Reading the interface between a nanobody and a sulfurtransferase

The target is a sulfurtransferase from Gammaproteobacteria, possibly a single domain of it: MTQPEMTRNYTTIELDEDGFLLDPEKWNQELAATLAAHDGLILGEEHRELLLSLRDFYFTHGYAPQERHVCFFHQQDKYCLERLFHDQYREAWRLAGLPNPGEEYKSYM

The starting binder is a nanobody: QVQLQESGGGLVQPGGSLRLSCAASGSTFSSLDMGWYRQPPGKQREWVATIRSDGSINYADSVKGRFAISRDNAKNTVYLQMNDLKPEDTAVYYCNAASKRLLSWGQGTQVTVSS

Predicted complex (target, then binder):
């Protein structure tokens, strides 16, 4: 007698009008890879580690880390998020399934 | 709401070929980014290929050079041509569509590569 797999396969996922995940609890590595692939980005291990770090920081502290701090924690150059995520920290934030930072934050993210 | 229906799966010997199709309805197909995913037995679903509305394409390294994604906007259909199939390609293959506000997956079609 076999047990069903405990894998969660979504049939639909809702995004806001800017492409941000509406329900942060639905985030997983498959969803991150899906969003990235539709942007023309293939996620490697380096990307995945940084996305998890952004999520861990945000859920611990309630705000976005400075790029240089997360990058140095991973022994990367201070612009690692911009380098790895199509020149945009904001894209790393979106792929991490974190809340839309809104219009007022778009220019410096 | 986008509805997706995959077809074309089956049993094939190693080195063989299959062509999967995915018909889409319920949205303007030419504006959708389309993709293929697969779930091997006992594993999580994984990305295979994407073809965006502007025609640009990406593949997972494990299938690059063997699989070809394409789309026919007149038929609202995306295809996955799978060549040189290997036992590790055995999986349920899912079609995926991305619009501005929604990601959708179909029900899947089984591909089994076995002697």
């Amino acid at each position: 007698m076999t047990q069903p797999e405990m894998t969660r396969n979504y049939t639909t996922i809702e995004l806001d009008e800017d492409g941000f995940l509406l329900d942060p609890e639905k985030w997983n590595q498959e969803l991150a890879a899906t969003l990235a692939a539709h942007d023309g980005l293939i996620l490697g291990e380096e990307h995945r580690e940084l996305l998890l770090s952004l999520r861990d920081f945000y859920f611990t502290h309630g705000y976005a880390p400075q790029e240089r701090h997360v990058c140095f924690f991973h022994q990367q150059d201070k612009y690692c998020l911009e380098r790895l995520f199509h020149d945009q920290y904001r894209e790393a934030w979106r792929l991490a399934g974190l809340p839309n930072p809104g219009e007022e934050y778009k220019s410096y993210m | 709401q986008v509805q997706l229906q995959e077809s074309g799966g089956g049993l094939v010997q190693p080195g063989g070929s299959l062509r999967l199709s995915c018909a889409a309805s319920g949205s303007t197909f030419s504006s959708l980014d389309m993709g293929w995913y697969r779930q091997p037995p006992g594993k999580q679903r994984e990305w295979v290929a994407t073809i965006r509305s502007d025609g640009s394409i990406n593949y997972a390294d494990s299938v690059k050079g063997r699989f070809a994604i394409s789309r026919d906007n007149a038929k609202n259909t995306v295809y996955l041509q799978m060549n040189d199939l290997k036992p590790e390609d055995t999986a349920v293959y899912y079609c995926n569509a991305a619009s501005k506000r929604l990601l959708s997956w179909g029900q899947g079609t089984q591909v089994t590569v076995s002697s």

Residues are numbered sequentially along each chain, without an antibody scheme. All structures and binding effects here are computed, and none is measured.

The site combines a target strand, T12 to D16, with a helix carrying E30, T34, A37 and H38. The binder's CDR3 runs along the strand, with backbone hydrogen bonds from R101 to target L15, L103 to target I13, and the adjoining W105 to target T11. Binder D33, T50, R52, N96 and A98 surround target H38, while framework R45 forms a salt bridge with target E30. Each step makes substitutions in the current lead, initially the starting binder, and is compared with it.

Step 1 makes D33->N in CDR1 and K100->R in CDR3. D33 rests against target H38, and K100 grazes the target around D16 and E17. Might this variant be expected to bind more poorly?

Result: Yes, poorer binding is expected. No reliable pose emerges, so contacts cannot explain why two mild changes cost anything.

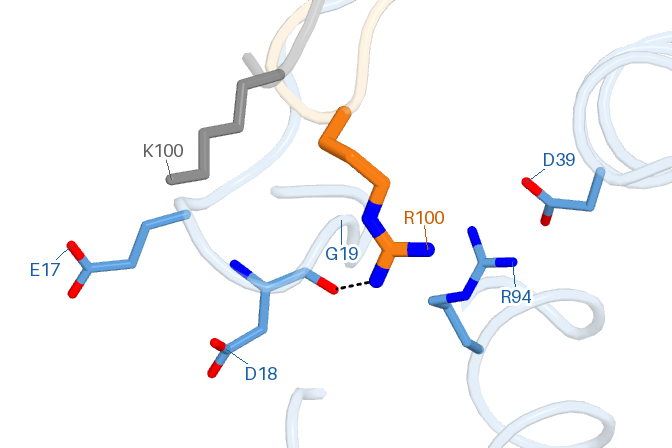
K100->R is shown with target E17, D18 and D39, the old side chain gray, the new one orange and the target blue. The close-ups each come from a single predicted structure, whose polar contacts are dashed; some don't hold up in repeat predictions, and the text doesn't count them.

Step 2 makes A98->L and L102->E in CDR3. A98 touches target H38, and L102 lies against target T12 and E14. Is this a help, a hindrance or neither?

Result: A predicted help, and both substitutions enter the lead. L98 still meets H38, E102 keeps only T12, and binder R52 gains a hydrogen bond to the H38 backbone. Leucine may cover the histidine ring more fully than alanine, though either change could be responsible.

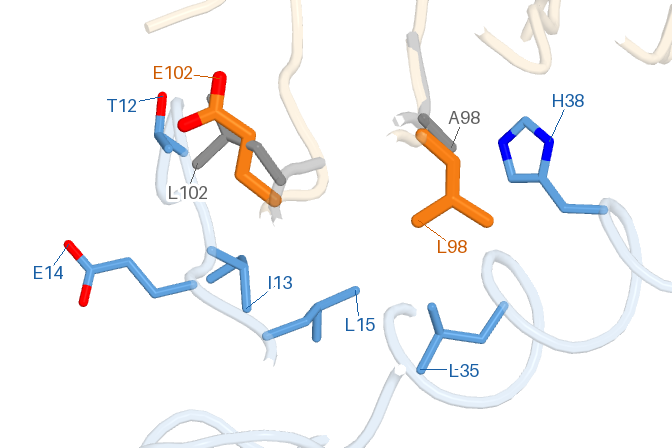
A98->L and L102->E are shown with target T12, E14 and H38.

Step 3 makes L103->S and S104->H. L103 pairs with the backbone of target I13 and leans on target T34, while S104 only brushes target T11 and T12. True or false: the binder now binds less well than the current lead?

Result: True, it is predicted to bind far less well. The variant cannot be placed with confidence. Serine may strip away nonpolar packing where the target's strand meets its helix.

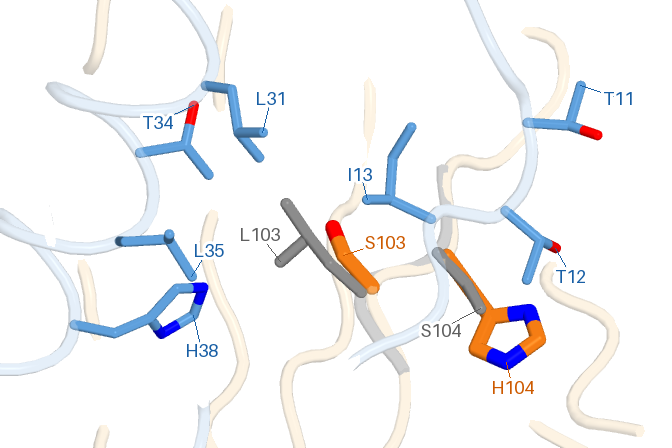
L103->S and S104->H are overlaid on the earlier design's pose, with target T12, I13 and T34.

Step 4 makes D33->F and L98->I, replacing two residues that touch target H38. Should we expect poorer binding?

Result: Yes, much poorer binding is expected. The pose becomes uncertain. A large ring and a side chain branched near the backbone might together fit badly around the histidine.

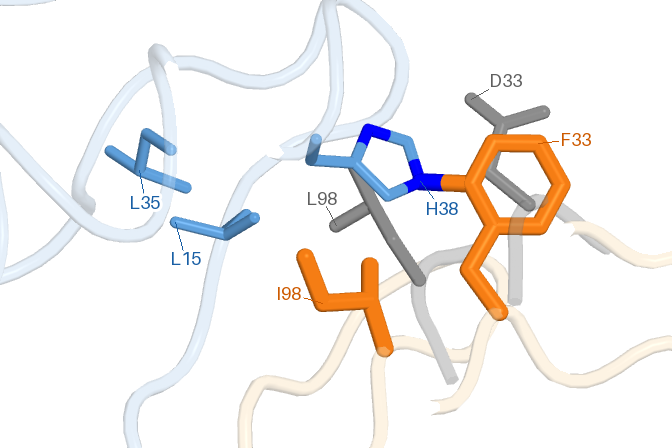
D33->F and L98->I are shown with target L35 and H38.

Step 5 makes L103->Y and S104->I. Again, the leucine contacts target I13 and T34, and the serine skims target T11 and T12. What is your verdict: help, hindrance or neither?

Result: A large predicted hindrance. No dependable pose is found. Pairs that shrink and enlarge residue 103 have both lost, suggesting a space suited to leucine, although residue 104 changes each time too.

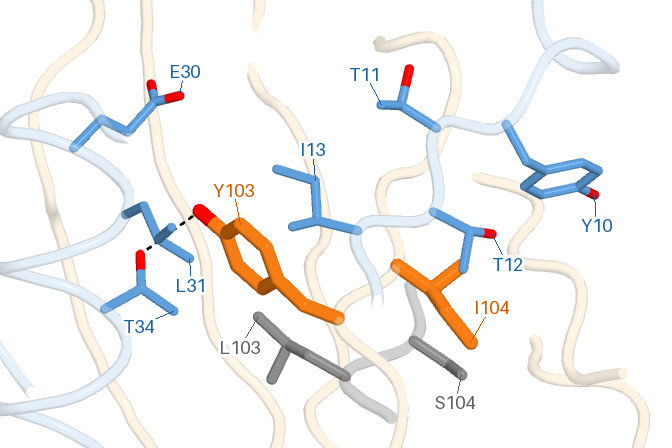
L103->Y and S104->I are shown with target T11, I13, L31 and T34.

Step 6 makes M34->L in CDR1 and S99->G in CDR3. M34 is at the fringe of target H38, and S99 at the fringe of target L15. True or false: binding falls below that of the current lead?

Result: False, it is predicted to bind better, and both substitutions are kept. L34 remains marginal and G99 has no consistent target contact. The contacts do not explain the gain, though glycine might ease the turn of CDR3.

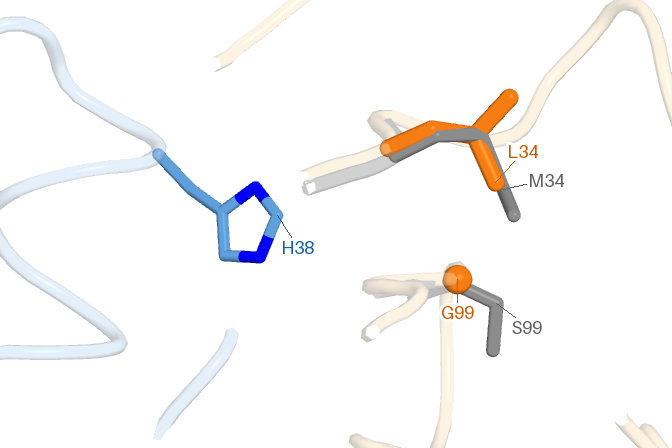
M34->L and S99->G are shown with target H38.

Step 7 makes K100->N and E102->A. K100 lightly touches target D16 and E17, and E102 rests on target T12. Might binding be expected to suffer?

Result: No, it should be similar, and the lead is unchanged. N100 stays peripheral, and A102 only brushes the target strand. Neither charge appears essential.

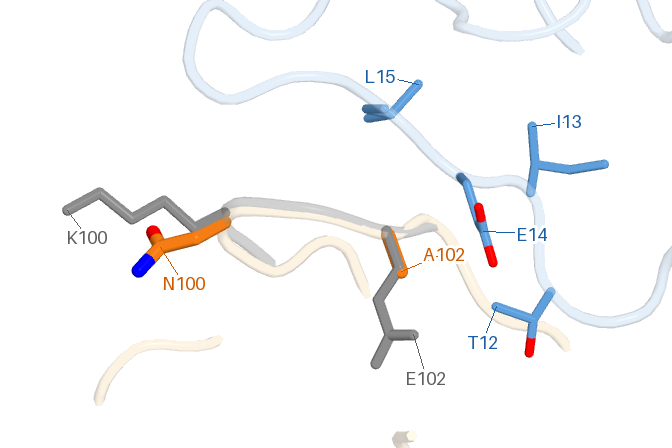
K100->N and E102->A are shown with target T12 to L15.

Step 8 makes L98->N and R101->L. L98 sits against target H38, while R101 bonds to the backbone of target L15 and forms a salt bridge with target E17. Does this help, hinder or do neither?

Result: It is predicted to hinder greatly. N98 still touches H38, and L101 keeps the backbone bond and contact with E17, but the salt bridge is gone. A few contacts gained elsewhere apparently cannot offset the lost charge, the more polar residue 98, or both.

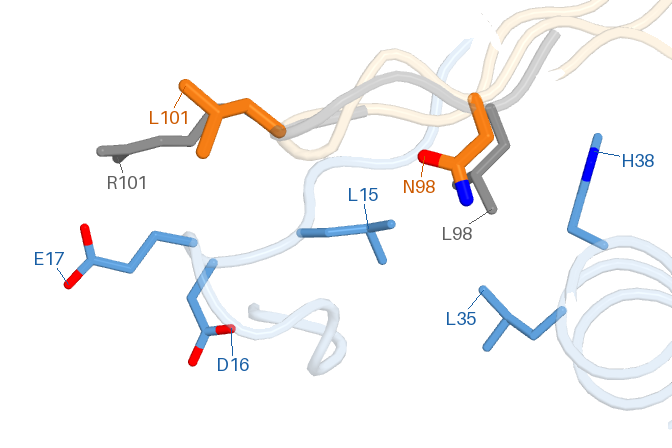
L98->N and R101->L are shown with target L15, E17 and H38.

Step 9 makes N96->Y and L103->V. N96 hydrogen bonds to target H38, and L103 contacts target I13 and T34. True or false: this variant binds less well than the current lead?

Result: True, weaker binding is predicted. Y96 gives up the hydrogen bond and settles on T34, while V103 keeps its backbone pairing but shifts to target L15 and L31. Binder Y37 and W105 lose their packing on T34, so the tyrosine may be displacing useful neighbours.

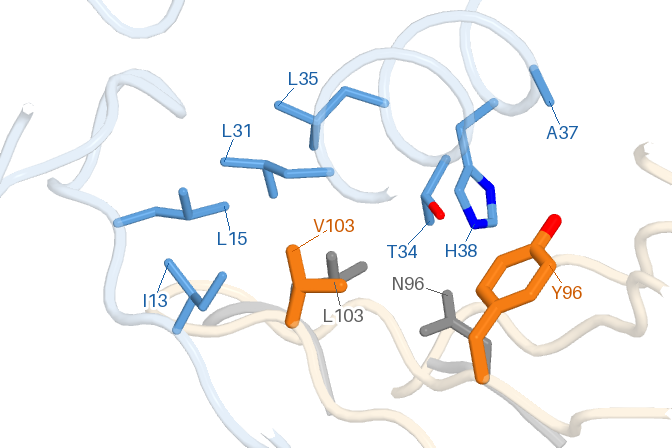
N96->Y and L103->V are shown with target L15, L31, T34 and H38.

Step 10 makes D33->P and S104->A. D33 contacts target H38, and S104 lies loosely beside target T11 and T12. Would you expect poorer binding?

Result: Yes, poorer binding is expected. Both new residues keep the same neighbours, although binder Q1 loses target T12 and L103 gains target L35. Proline may strain the backbone, or the serine hydroxyl may be missed.

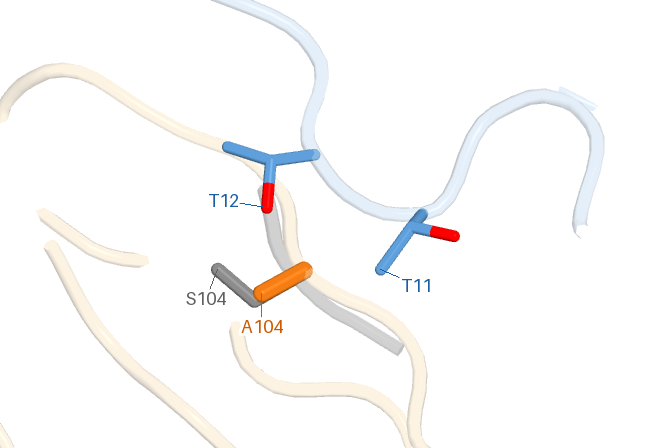
S104->A is shown with target T11 and T12.

Step 11 makes L34->Y and S104->T. L34 has only slight contact with target H38, as does S104 with target T11 and T12. Help, hindrance or neither?

Result: Neither, by prediction, so the lead stays. Both contacts remain slight. Threonine preserves a small side chain with a hydroxyl, which may be why it is tolerated.

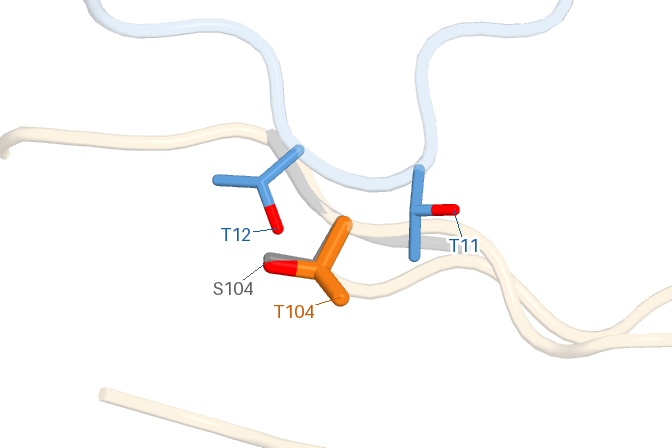
S104->T is shown with target T11 and T12.

Step 12 makes K100->R and E102->M. K100 grazes target D16 and E17, and E102 touches target T12. True or false: the binder no longer matches the current lead?

Result: False, it is predicted to bind about as well, and the lead is retained. R100 brushes D16 and M102 skims the strand. As in step 7, these side chains seem to contribute little.

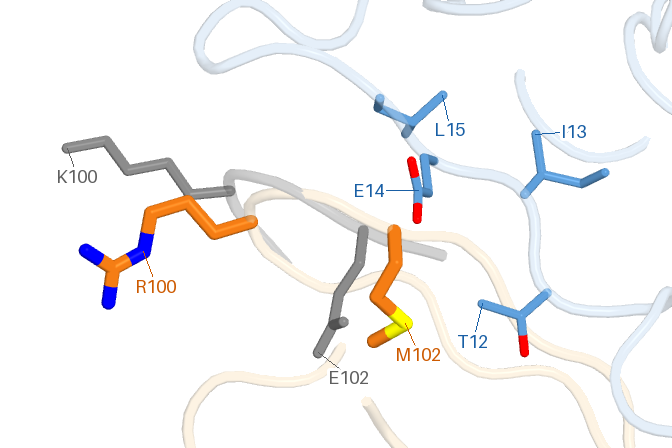
K100->R and E102->M are shown with target T12 to L15.

Step 13 makes D33->Y and R101->L. D33 lies against target H38, and R101 engages the backbone of target L15 and the charge of target E17. Might this variant bind more poorly?

Result: Yes, poorer binding is expected. Y33 still meets H38, and L101 keeps the backbone bond while touching target D16 and E17. Both losing variants with L101 lack the salt bridge, suggesting that leucine is a poor partner for this acidic edge.

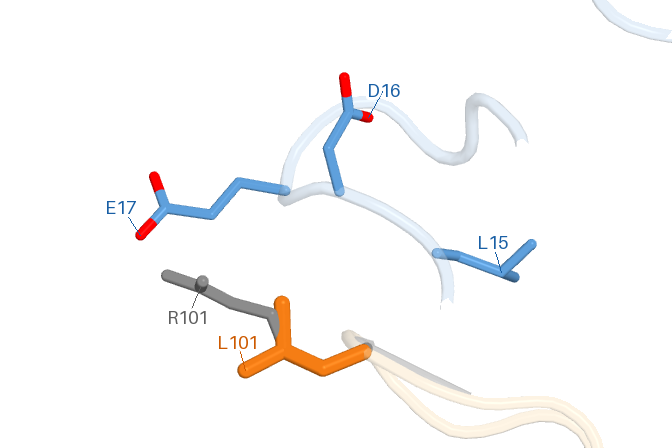
R101->L is shown with target L15, D16 and E17.

Step 14 makes N96->D and E102->G. N96 hydrogen bonds to target H38, and E102 leans on target T12. How would you call it: help, hindrance or neither?

Result: A large hindrance is predicted. D96 keeps the hydrogen bond, but G102 has only glancing contacts, and binder R101 loses both its backbone bond and its salt bridge. Glycine may loosen the strand pairing, and a charge at 96 may be costly to bury.

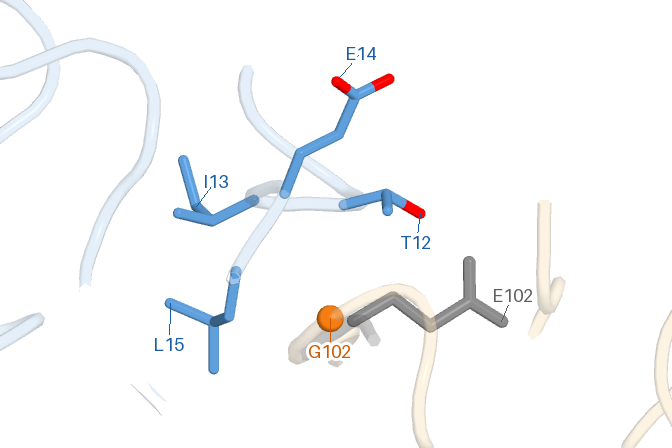
E102->G is shown with target T12 to L15.

Step 15 makes D33->N and, in CDR2, S56->I. D33 touches target H38, while S56 has no regular target contact. True or false: binding is weaker than in the current lead?

Result: False, better binding is predicted, and both substitutions join the lead. N33 still rests on H38 and I56 makes no lasting contact, so the cause is unclear. D33->N also appears in the losing step 1, with a different partner and lead, so any benefit it brings probably depends on context.

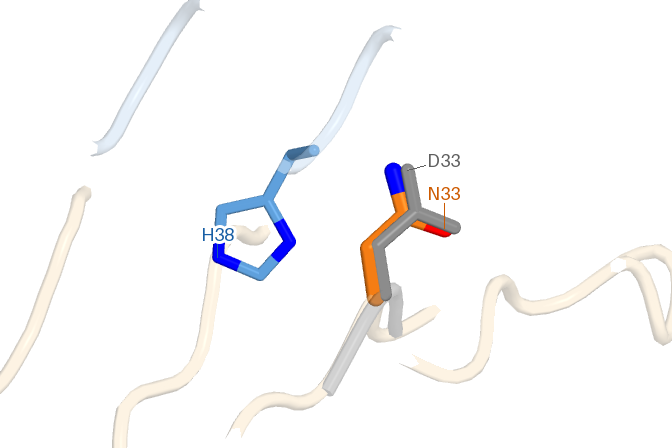
D33->N is shown with target H38.

Step 16 makes N96->H and L98->S. N96 hydrogen bonds to target H38, and L98 presses against the same residue. Should binding be expected to weaken?

Result: Yes, it should be far weaker. No trustworthy pose remains. Changing both may remove the polar partner and the nonpolar cover of H38 at once.

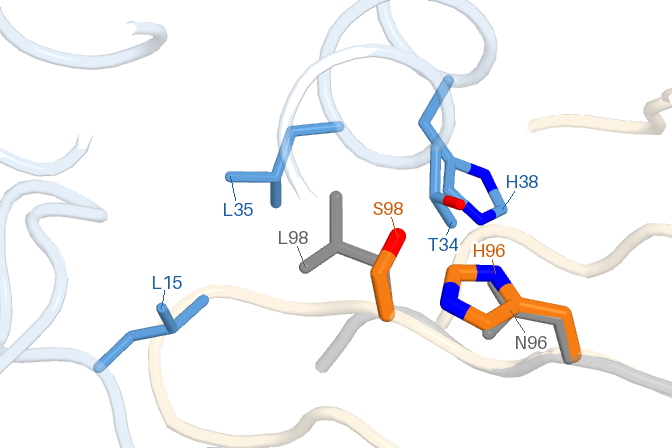
N96->H and L98->S are overlaid on the earlier design's pose, with target T34, L35 and H38.

Step 17 makes L98->D and E102->L. L98 contacts target H38, and E102 contacts target T12. Is the pair a help, a hindrance or neither?

Result: A severe predicted hindrance. The variant has no convincing pose. Since the starting binder finds one with L102, suspicion falls on the aspartate, which may be unwelcome near nonpolar target L15 and L35.

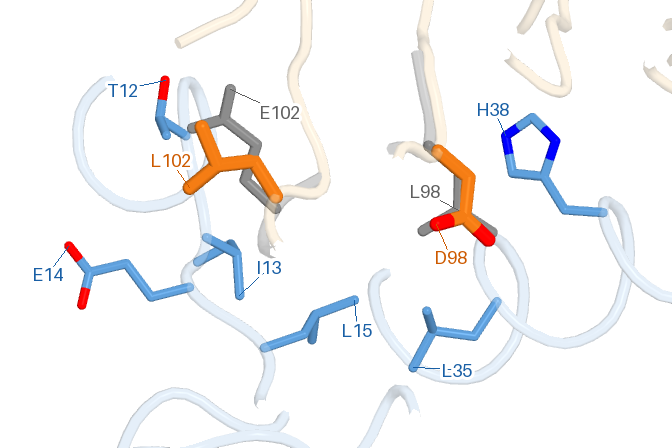
L98->D and E102->L are shown with target T12, L15, L35 and H38.

The best design comes from step 15 and carries D33->N, M34->L, S56->I, A98->L, S99->G and L102->E. It is predicted to bind far better than the start, with moderate confidence in the interface.

Its sequence is: QVQLQESGGGLVQPGGSLRLSCAASGSTFSSLNLGWYRQPPGKQREWVATIRSDGIINYADSVKGRFAISRDNAKNTVYLQMNDLKPEDTAVYYCNALGKRELSWGQGTQVTVSS

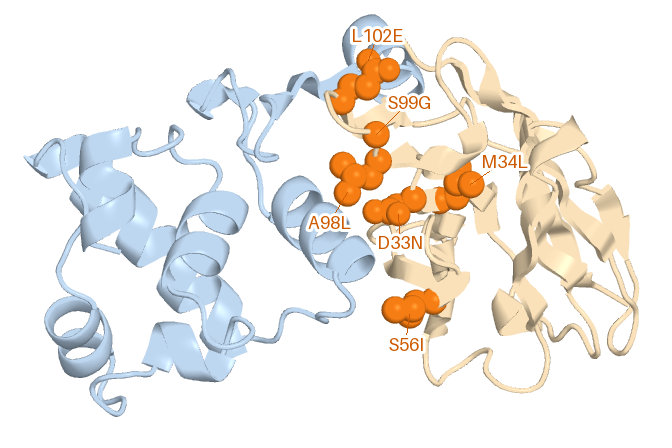
The final complex shows the target in pale blue, the binder in pale orange and the side chains that differ from the start as orange spheres.

The predictions favor a binder that pairs its backbone with target T11, I13 and L15 while enclosing target H38. Around that histidine, they favor neutral, hydrogen-bonding asparagine at binder 96 and leucine at 98, with asparagine or aspartate at 33. Along the strand, they favor arginine at 101 for target E17, leucine at 103 against target T34, and serine or threonine at 104, where the final serine hydrogen bonds to target T12. The untested framework residues Y37, W47 and W105 supply aromatic packing on and beside the helix, and R45 supplies a positive charge for target E30.

Binder positions 100 and 102 appear more forgiving. The predictions disfavor polar or charged residues at 98, replacing N96, R101 or L103, rings at 33, and glycine at 102. Because every substitution is tested in a pair, these preferences remain inferences.